# Antibody Fv design against an ArnR1-like winged helix-turn-helix domain-containing protein

Target sequence: MLYRDRIYIIKDVILKLVEYGELNHTALVSFCGLNMTKHKALIEDLETKQLITRNQILVGKRAITIYKPSSKGIEFCKSILEPYENMFPRVVSGVR

Starting Fv, numbered sequentially along each chain: VH: QITLKESGPTLVKPTQTLTLTCTVSGFSLTDRQVHWIRQPPGKALEWLGVIWIYSVPSYNAAFMSRLTITKDNSKNQVVLTMNNMDPVDTATYYCARRGSKITGFDYWGQGTLVTVSS VL: DIQMTQSPSSLSASVGDRVTITCKASQDISIILAWYQQKPGKAPKLLIYDASSRATGVPDRFSGSGYGTDFTFTISSLQPEDIATYFCQQLVFKPYTFGQGTKLEIK

Structure prediction before any mutation:
């Protein structure tokens, strides 16, 4: 079982969106190892702060929620979060 | 081992429809999107579009009226269809994948030259 | 669309020379820029991602730098096998545009 501080979760979300260009809700949750209930407020906060963007698209009659990185989120990750993790690395499983 | 390979006709007449298939191996189309890029002889690369893991395409606006990208996850195939081909569409067509944890196309097919002429 | 402009469009240099190629984006792309090498008749090969990170197996004579709109690609000591066309690509906003390329020849 792996635990992440909130700041690392934020970084992982933004960078995963940069990696893929855009993701639907299910893929974002899965690829970032999120819990639908636990991290819902976090994702909404990132949207509210414009660190990520959320859109609906129609595929036939079905609406799909799509997330994209924002310029502000990319900058926040590279200028703040990456330097933070370089200074304070997250703990890797099997390393003391 | 990750591979992508383009297949399809190498000669197309003006006004005809081009259909190219990208067959992938070593990864799942449910985990990675695949992009189509072309390169006219001696010219810059042009990004055509992508098929996302959720099976919805996005297109370069310059081509979207003629372009369709679909996939079949179980067959490991991504299909490009381009209508109303013109001699200016003569190019090498590539499929490519964005890398894991990097922002770049780290795996490309070998490319296929498609010539559009009478 | 984001325009990616490379300079120079071609250049000729001697083995052992330091070679520098620049790429300018028409708007801020942070560091989300890749550099590719393409030899005639071959698919592009990724050399640099995220402006400055070398792809796996790429020799350390290849490097990149830059942020925002202005990016630089450098070959520190040119080798005969480096004859190719080099180009940048932004991967932030669709369409994911490429630079026009820089053809590198050896004297």
């Amino acid at each position: 079982m792996l635990y992440r501080d909130r700041i690392y979760i934020i970084k992982d979300v933004i960078l995963k969106l940069v990696e893929y260009g855009e993701l639907n809700h299910t893929a974002l949750v899965s690829f970032c190892g999120l819990n639908m209930t636990k991290h819902k407020a976090l994702i909404e906060d990132l949207e509210t702060k414009q660190l990520i963007t959320r859109n609906q698209i129609l595929v036939g009659k079905r609406a799909i929620t799509i997330y994209k990185p924002s310029s502000k989120g990319i900058e926040f990750c590279k200028s703040i979060l990456e330097p933070y993790e370089n200074m304070f690395p997250r703990v890797v499983s099997g390393v003391r | 081992q990750i591979t992508l390979k383009e297949s399809g006709p190498t000669l197309v007449k003006p006004t005809q429809t081009l259909t190219l298939t990208c067959t992938v191996s070593g990864f799942s189309l449910t985990d990675r999107q695949v992009h189509w890029i072309r390169q006219p002889p001696g010219k810059a690369l042009e990004w055509l579009g992508v098929i996302w893991i959720y099976s919805v395409p996005s297109y370069n606006a310059a081509f979207m009226s003629r372009l369709t990208i679909t996939k079949d996850n179980s067959k490991n195939q991504v299909v490009l269809t381009m209508n109303n081909m013109d001699p200016v569409d003569t190019a090498t067509y590539y499929c490519a994948r964005r890398g894991s944890k990097i922002t770049g196309f780290d795996y490309w097919g070998q490319g296929t030259l498609v010539t559009v002429s009478s | 669309d984001i325009q990616m402009t490379q300079s120079p469009s071609s250049l000729s240099a001697s083995v052992g020379d330091r070679v520098t190629i620049t790429c300018k984006a028409s708007q801020d792309i942070s560091i989300i820029l890749a550099w590719y090498q393409q030899k005639p008749g071959k698919a592009p090969k990724l050399l640099i991602y995220d402006a400055s990170s070398r792809a796996t197996g790429v020799p350390d004579r290849f490097s990149g730098s830059g942020y925002g709109t202005d990016f630089t690609f450098t070959i520190s000591s040119l080798q005969p096998e480096d004859i190719a066309t080099y180009f940048c690509q932004q991967l932030v906003f669709k369409p994911y545009t490429f630079g026009q390329g820089t053809k590198l020849e050896i004297k």

All structures and outcomes here come from prediction rather than measurement.

## Round 1: heavy-chain I102K, light-chain I32L

Heavy-chain I102 only grazes target E19, while light-chain I32 rests against target V18 and I74. With I102K/I32L built in, the target is predicted to find the Fv a far looser partner. No reliable pose emerges to show which replacement is responsible. The starting design remains the template.

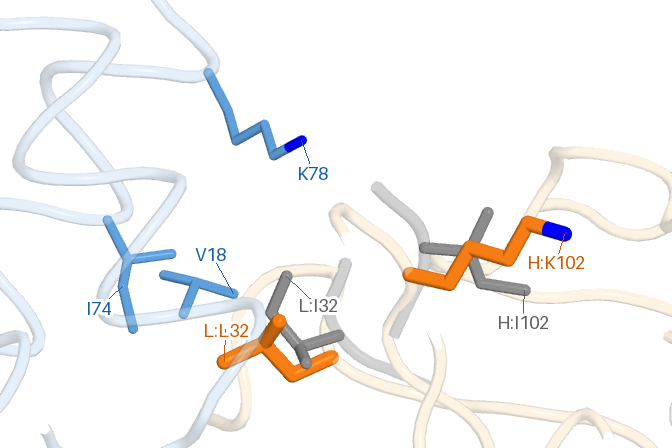
Heavy-chain I102K and light-chain I32L overlaid on the template's pose, with old side chains gray, new ones orange and target V18, I74 and K78 blue. The close-ups each come from a single predicted structure, whose polar contacts are dashed; the text follows the consensus of the predictions, so the two can differ.

## Round 2: heavy-chain T103P, light-chain I32L

Heavy-chain T103, in CDR-H3, meets target V18, as does light-chain I32, which also touches I74. T103P/I32L leaves the predicted hold far tighter and becomes the template. P103 keeps the V18 contact, L32 keeps only I74, and CDR-H2 loses contact with target G21 and L23. Proline may stiffen the loop in a useful shape, though its effect is not isolated.

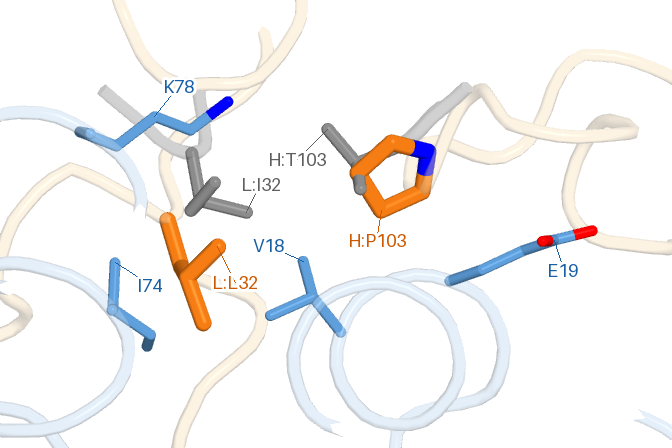
Heavy-chain T103P and light-chain I32L beside target V18, E19, I74 and K78.

## Round 3: heavy-chain D31N/V56I/K101R

Heavy-chain D31 and K101 hydrogen-bond through their backbones to target Y20 and E19 respectively, and V56 touches target V59. This variant is modelled as a much weaker binder, so the template stays. Backbone bonds could in principle survive these replacements, and without a dependable pose the loss is unexplained.

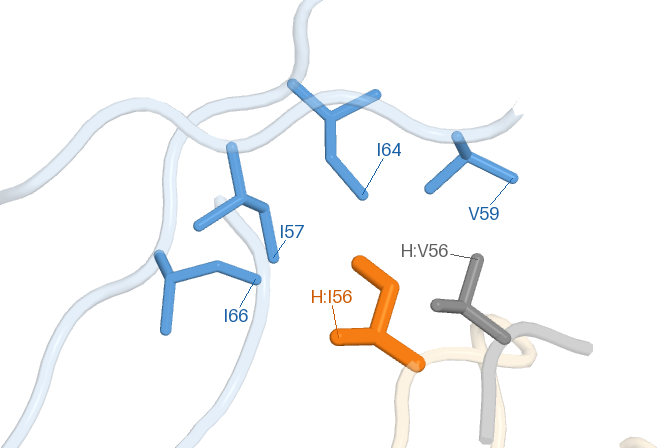
Heavy-chain V56I near target I57, V59, I64 and I66.

## Round 4: heavy-chain D31N, light-chain S30G

Heavy-chain D31 makes its backbone bond to target Y20, and light-chain S30 skims target S71 and I74. The prediction is sharply impaired binding, and neither replacement is kept. The Fv cannot be placed with confidence; glycine might loosen CDR-L1, but D31N is also a suspect.

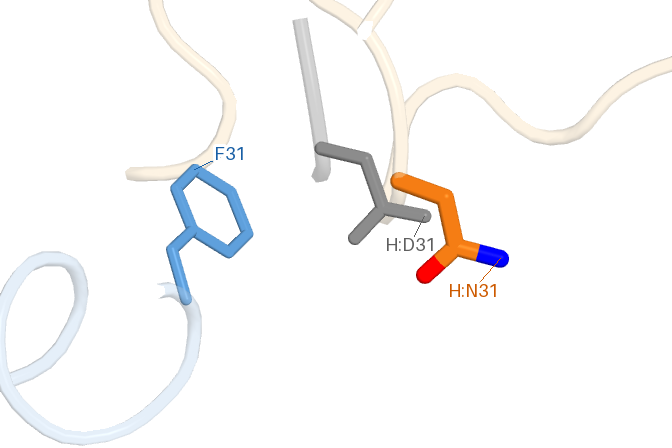
Heavy-chain D31N beside target F31.

## Round 5: heavy-chain D31N/K101R

This pair alters the residues whose backbones bond to target Y20 and E19, leaving heavy-chain V56 alone. It produces much weaker computed binding and is dropped. There is no trustworthy pose, but a loss like that of round 3 evidently does not require V56I.

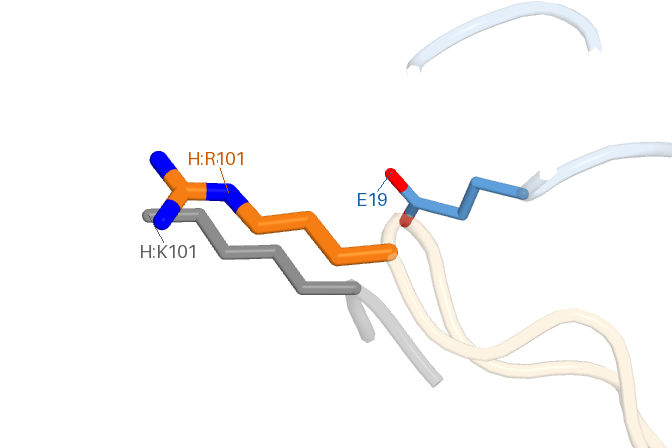
Heavy-chain K101R overlaid on the template's pose near target E19.

## Round 6: heavy-chain D31N/Q33N/I102V

Heavy-chain D31 and Q33 both hydrogen-bond to target Y20, while I102 has no lasting contact. With these replacements, the target is expected to find a far looser partner, and the template stands.

Both asparagines keep their bonds and V102 brushes target E19. However, the pose shifts, heavy-chain R98 loses its bond to the E19 backbone, and light-chain D50 loses a salt bridge to target K78. That rearrangement may account for the cost.

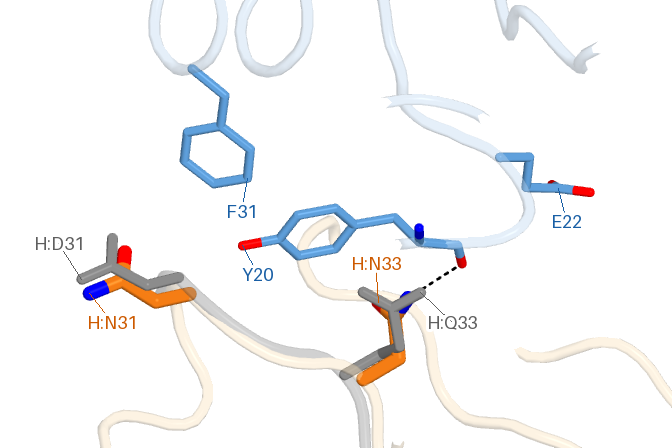
Heavy-chain D31N/Q33N with target Y20, E22 and F31.

## Round 7: heavy-chain W52L/S100D/K101R

Heavy-chain W52 lies against target E22; S100 grazes target E19, to which the K101 backbone bonds. W52L/S100D/K101R leaves the modelled hold much looser and is discarded. Aspartate could repel the acidic E19, but no reliable pose supports that inference.

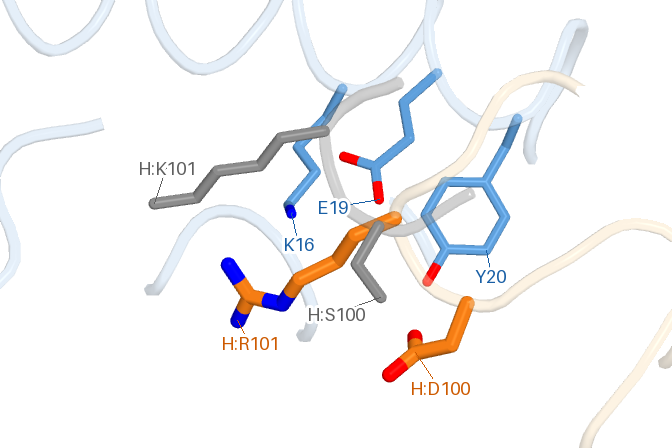
Heavy-chain S100D/K101R near target K16, E19 and Y20.

## Round 8: heavy-chain Q33N/W52L, light-chain F93D

Heavy-chain Q33 bonds to the target Y20 backbone, W52 contacts target E22, and light-chain F93 has no consistent partner. The variant is a stronger predicted binder and becomes the template.

D93 forms a salt bridge with target K68, and L52 still meets E22. N33 now only brushes Y20, and heavy-chain R98 loses its bond to the target E19 backbone. The new charge pair plausibly outweighs these losses, although the three replacements arrive together.

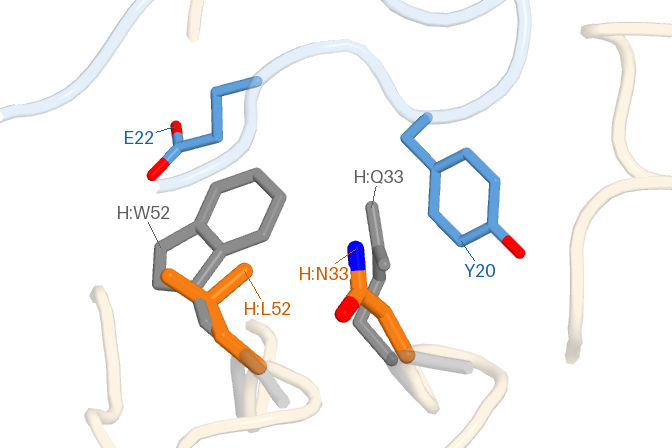
Heavy-chain Q33N/W52L with target Y20 and E22.

## Round 9: heavy-chain R32F/P103N

Heavy-chain R32 forms a salt bridge with target E19 and both hydrogen-bonds to and leans on Y20. P103 sits against target V18 and E19. Modelling gives severely impaired binding, so the template is retained. No convincing pose results, but phenylalanine cannot supply arginine's polar bonds, and asparagine probably suits the nonpolar V18 poorly.

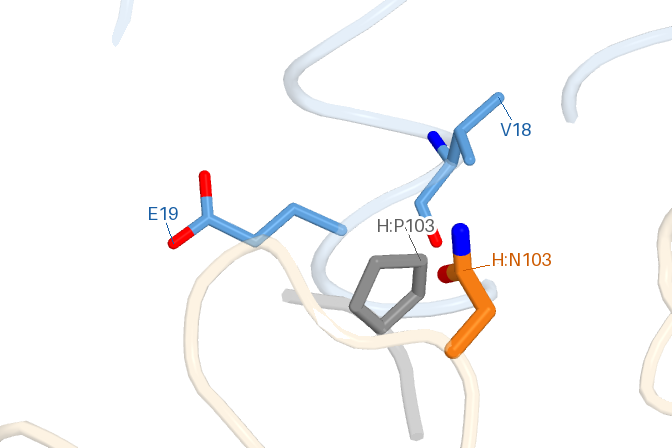
Heavy-chain P103N beside target V18 and E19.

## Round 10: heavy-chain Y54M/P57A, light-chain S30Y

Heavy-chain Y54 contacts target N24 and I66, P57 has no stable contact, and light-chain S30 meets target S71. The combination produces far weaker predicted binding and is set aside.

M54 keeps tyrosine's partners, A57 grazes target I57, and Y30 adds target I74 and E75. Heavy-chain N33 and L52 also gain contacts, whereas heavy-chain K101 loses its E19 bond and light-chain I31 loses I74. These mixed changes do not readily explain so large a drop.

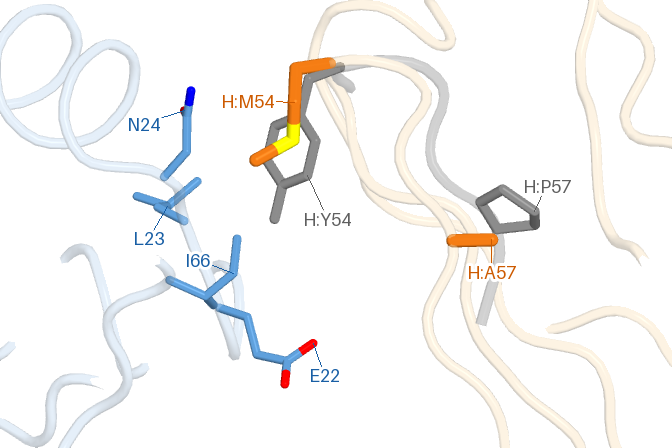
Heavy-chain Y54M/P57A near target E22, L23, N24 and I66.

## Round 11: heavy-chain R98K, light-chain D50L/D93S

Heavy-chain R98 bonds to the target V18 backbone and rests on Y20. Light-chain D50 skims target V18 and K78, and D93 pairs with target K68. So modified, the Fv is predicted to be a looser partner, and the template holds.

K98 only brushes target residues V18 to G21, L50 grazes V18, and S93 has no lasting contact. Losing the hydrogen bond, the salt bridge or both is the likely cause.

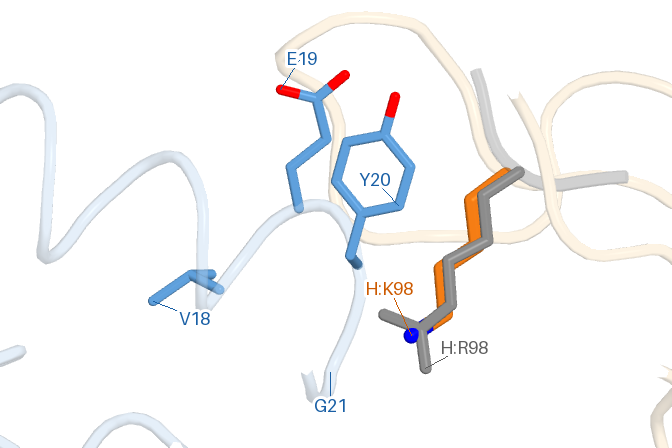
Heavy-chain R98K with target V18, E19, Y20 and G21.

## Round 12: heavy-chain L52W/P103T, light-chain S30G

Heavy-chain L52 touches target E22, P103 touches target V18 and E19, and light-chain S30 touches target S71. Restoring two starting residues alongside S30G leaves the computed hold far looser, and nothing carries forward.

W52 still meets E22, but T103 and G30 make only glancing contacts. Despite some gains nearby, heavy-chain D31 and R98 lose their hydrogen bonds. This fits a loop-positioning role for proline without proving it.

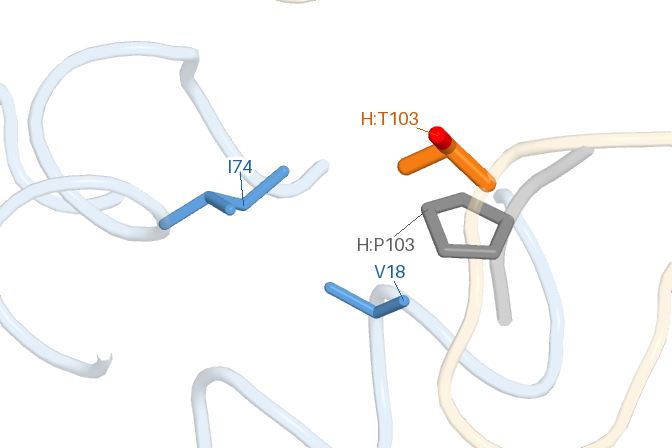
Heavy-chain P103T near target V18 and I74, with the template overlaid on the new pose.

## Round 13: light-chain D93E/K94V

In CDR-L3, D93 and K94 form salt bridges with target K68 and E22 respectively. The variant is modelled as a much weaker binder and is not adopted. Its pose is uncertain, but valine cannot pair with E22, and the longer glutamate may fit K68 less well.

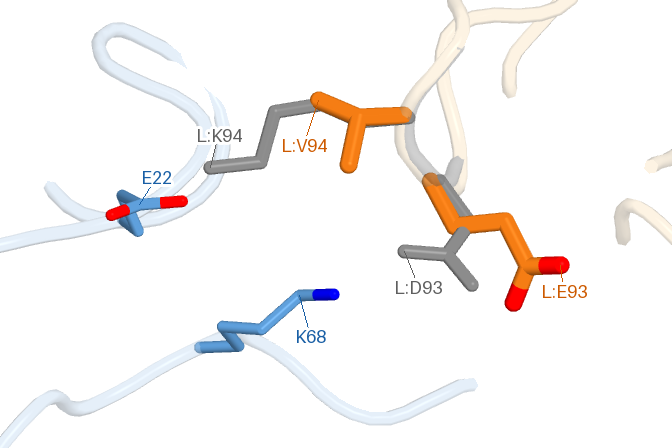
Light-chain D93E/K94V overlaid on the template's pose beside target E22 and K68.

## Round 14: light-chain I31L/L32K

Light-chain I31 and L32 both lie against target I74, and I31 also reaches K78. The calculation shows greatly impaired binding, leaving the template in place. No dependable pose is found; placing lysine's charge beside the hydrophobic I74 is a plausible penalty.

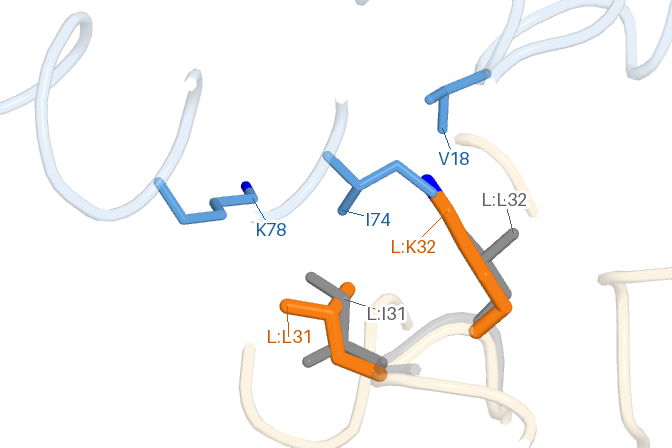
Light-chain I31L/L32K overlaid on the template's pose near target V18, I74 and K78.

## Round 15: heavy-chain R32M/V56W, light-chain K94H

Heavy-chain R32 and light-chain K94 pair with target E19 and E22 respectively, while heavy-chain V56 contacts target V59. Replacing all three produces far weaker predicted binding, and the template stays. With no credible pose, lost salt bridges and crowding by tryptophan are both possible explanations.

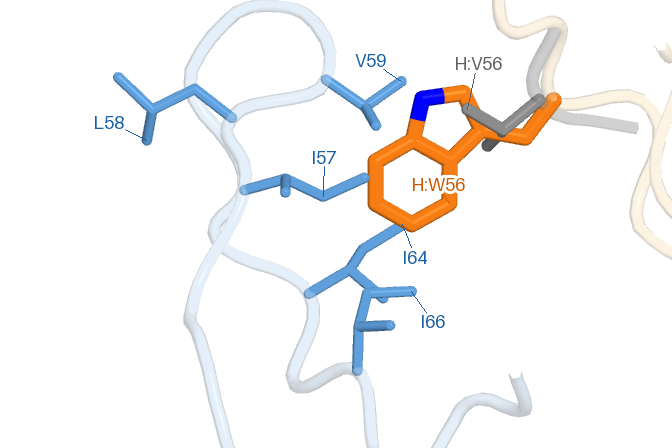
Heavy-chain V56W overlaid on the template's pose near target I57, V59, I64 and I66.

## Round 16: heavy-chain D31F, light-chain S30Y/D50Y

Heavy-chain D31 bonds through its backbone to target Y20, light-chain S30 meets target S71, and light-chain D50 grazes target V18 and K78. With these aromatics installed, the target is expected to find an essentially unchanged partner, so the template is kept.

The new phenylalanine preserves the backbone bond and touches target F31. Y30 lies on target I74 and E75, and Y50 on V18 and K78, while light-chain I31 loses I74. These sites appear to accommodate rings without net benefit.

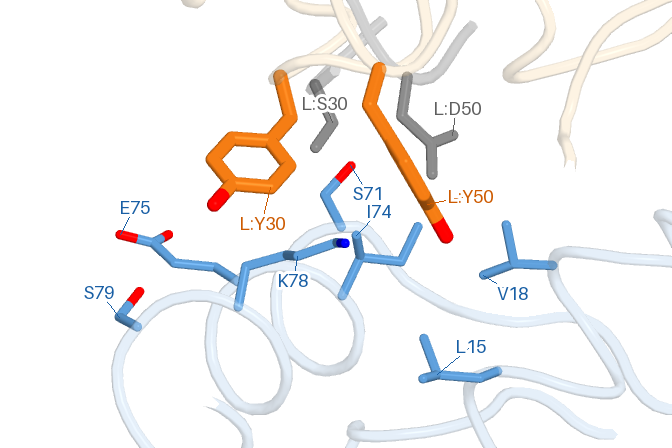
Light-chain S30Y/D50Y with target V18, S71, I74, E75 and K78.

## Round 17: heavy-chain L52E/S100R, light-chain L32D

Heavy-chain L52 contacts target E22, S100 skims target E19, and light-chain L32 rests on target I74. These replacements leave the predicted hold far looser and are rejected. No reliable pose emerges, but glutamate could repel E22, and aspartate probably matches the nonpolar I74 badly.

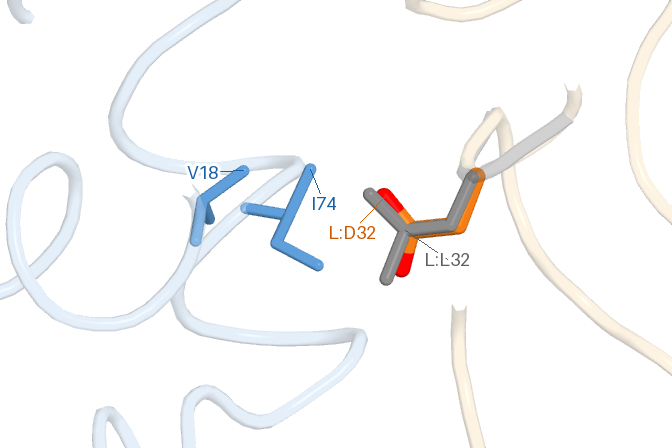
Light-chain L32D overlaid on the template's pose beside target V18 and I74.

## Heavy-chain Q33N/W52L/T103P, light-chain I32L/F93D

The best design is the template from round 8. It is predicted to bind far better than the starting Fv, with moderate confidence in its interface.

Sequence: VH: QITLKESGPTLVKPTQTLTLTCTVSGFSLTDRNVHWIRQPPGKALEWLGVILIYSVPSYNAAFMSRLTITKDNSKNQVVLTMNNMDPVDTATYYCARRGSKIPGFDYWGQGTLVTVSS VL: DIQMTQSPSSLSASVGDRVTITCKASQDISILLAWYQQKPGKAPKLLIYDASSRATGVPDRFSGSGYGTDFTFTISSLQPEDIATYFCQQLVDKPYTFGQGTKLEIK

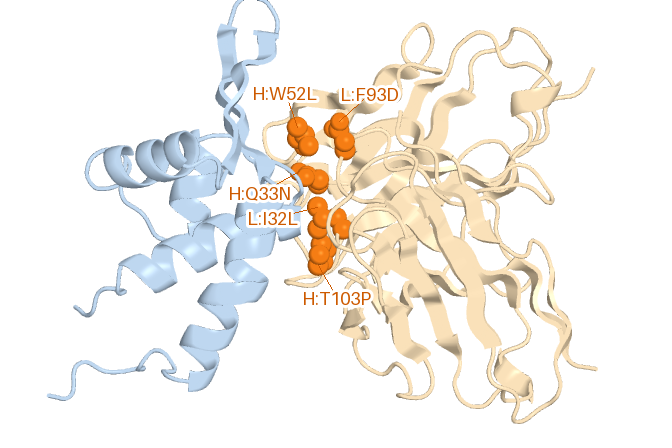
The whole complex, with the target pale blue, the Fv pale orange and side chains that differ from the start as orange spheres.

The predictions favor complementary charges at three sites: heavy-chain R32 for target E19, light-chain K94 for target E22, and light-chain D93 for target K68. The target's V18 to Y20 stretch is further held by heavy-chain R98 and P103 and by the backbones of heavy-chain D31 and K101. Aliphatic side chains suit light-chain positions 31 and 32, against target I74. In CDR-H2, L52, I53, Y54 and V56 supply uncharged surface for target E22, F31, N24/I66 and V59 respectively.

The predictions argue against breaking those salt bridges or putting a charge at light-chain position 32. Even the conservative heavy-chain D31N, R98K and K101R appear only in poorer variants, though always with other replacements, so individual blame is uncertain. Extra aromatic contact brings no computed gain; the favored design combines matched charges with compact nonpolar packing.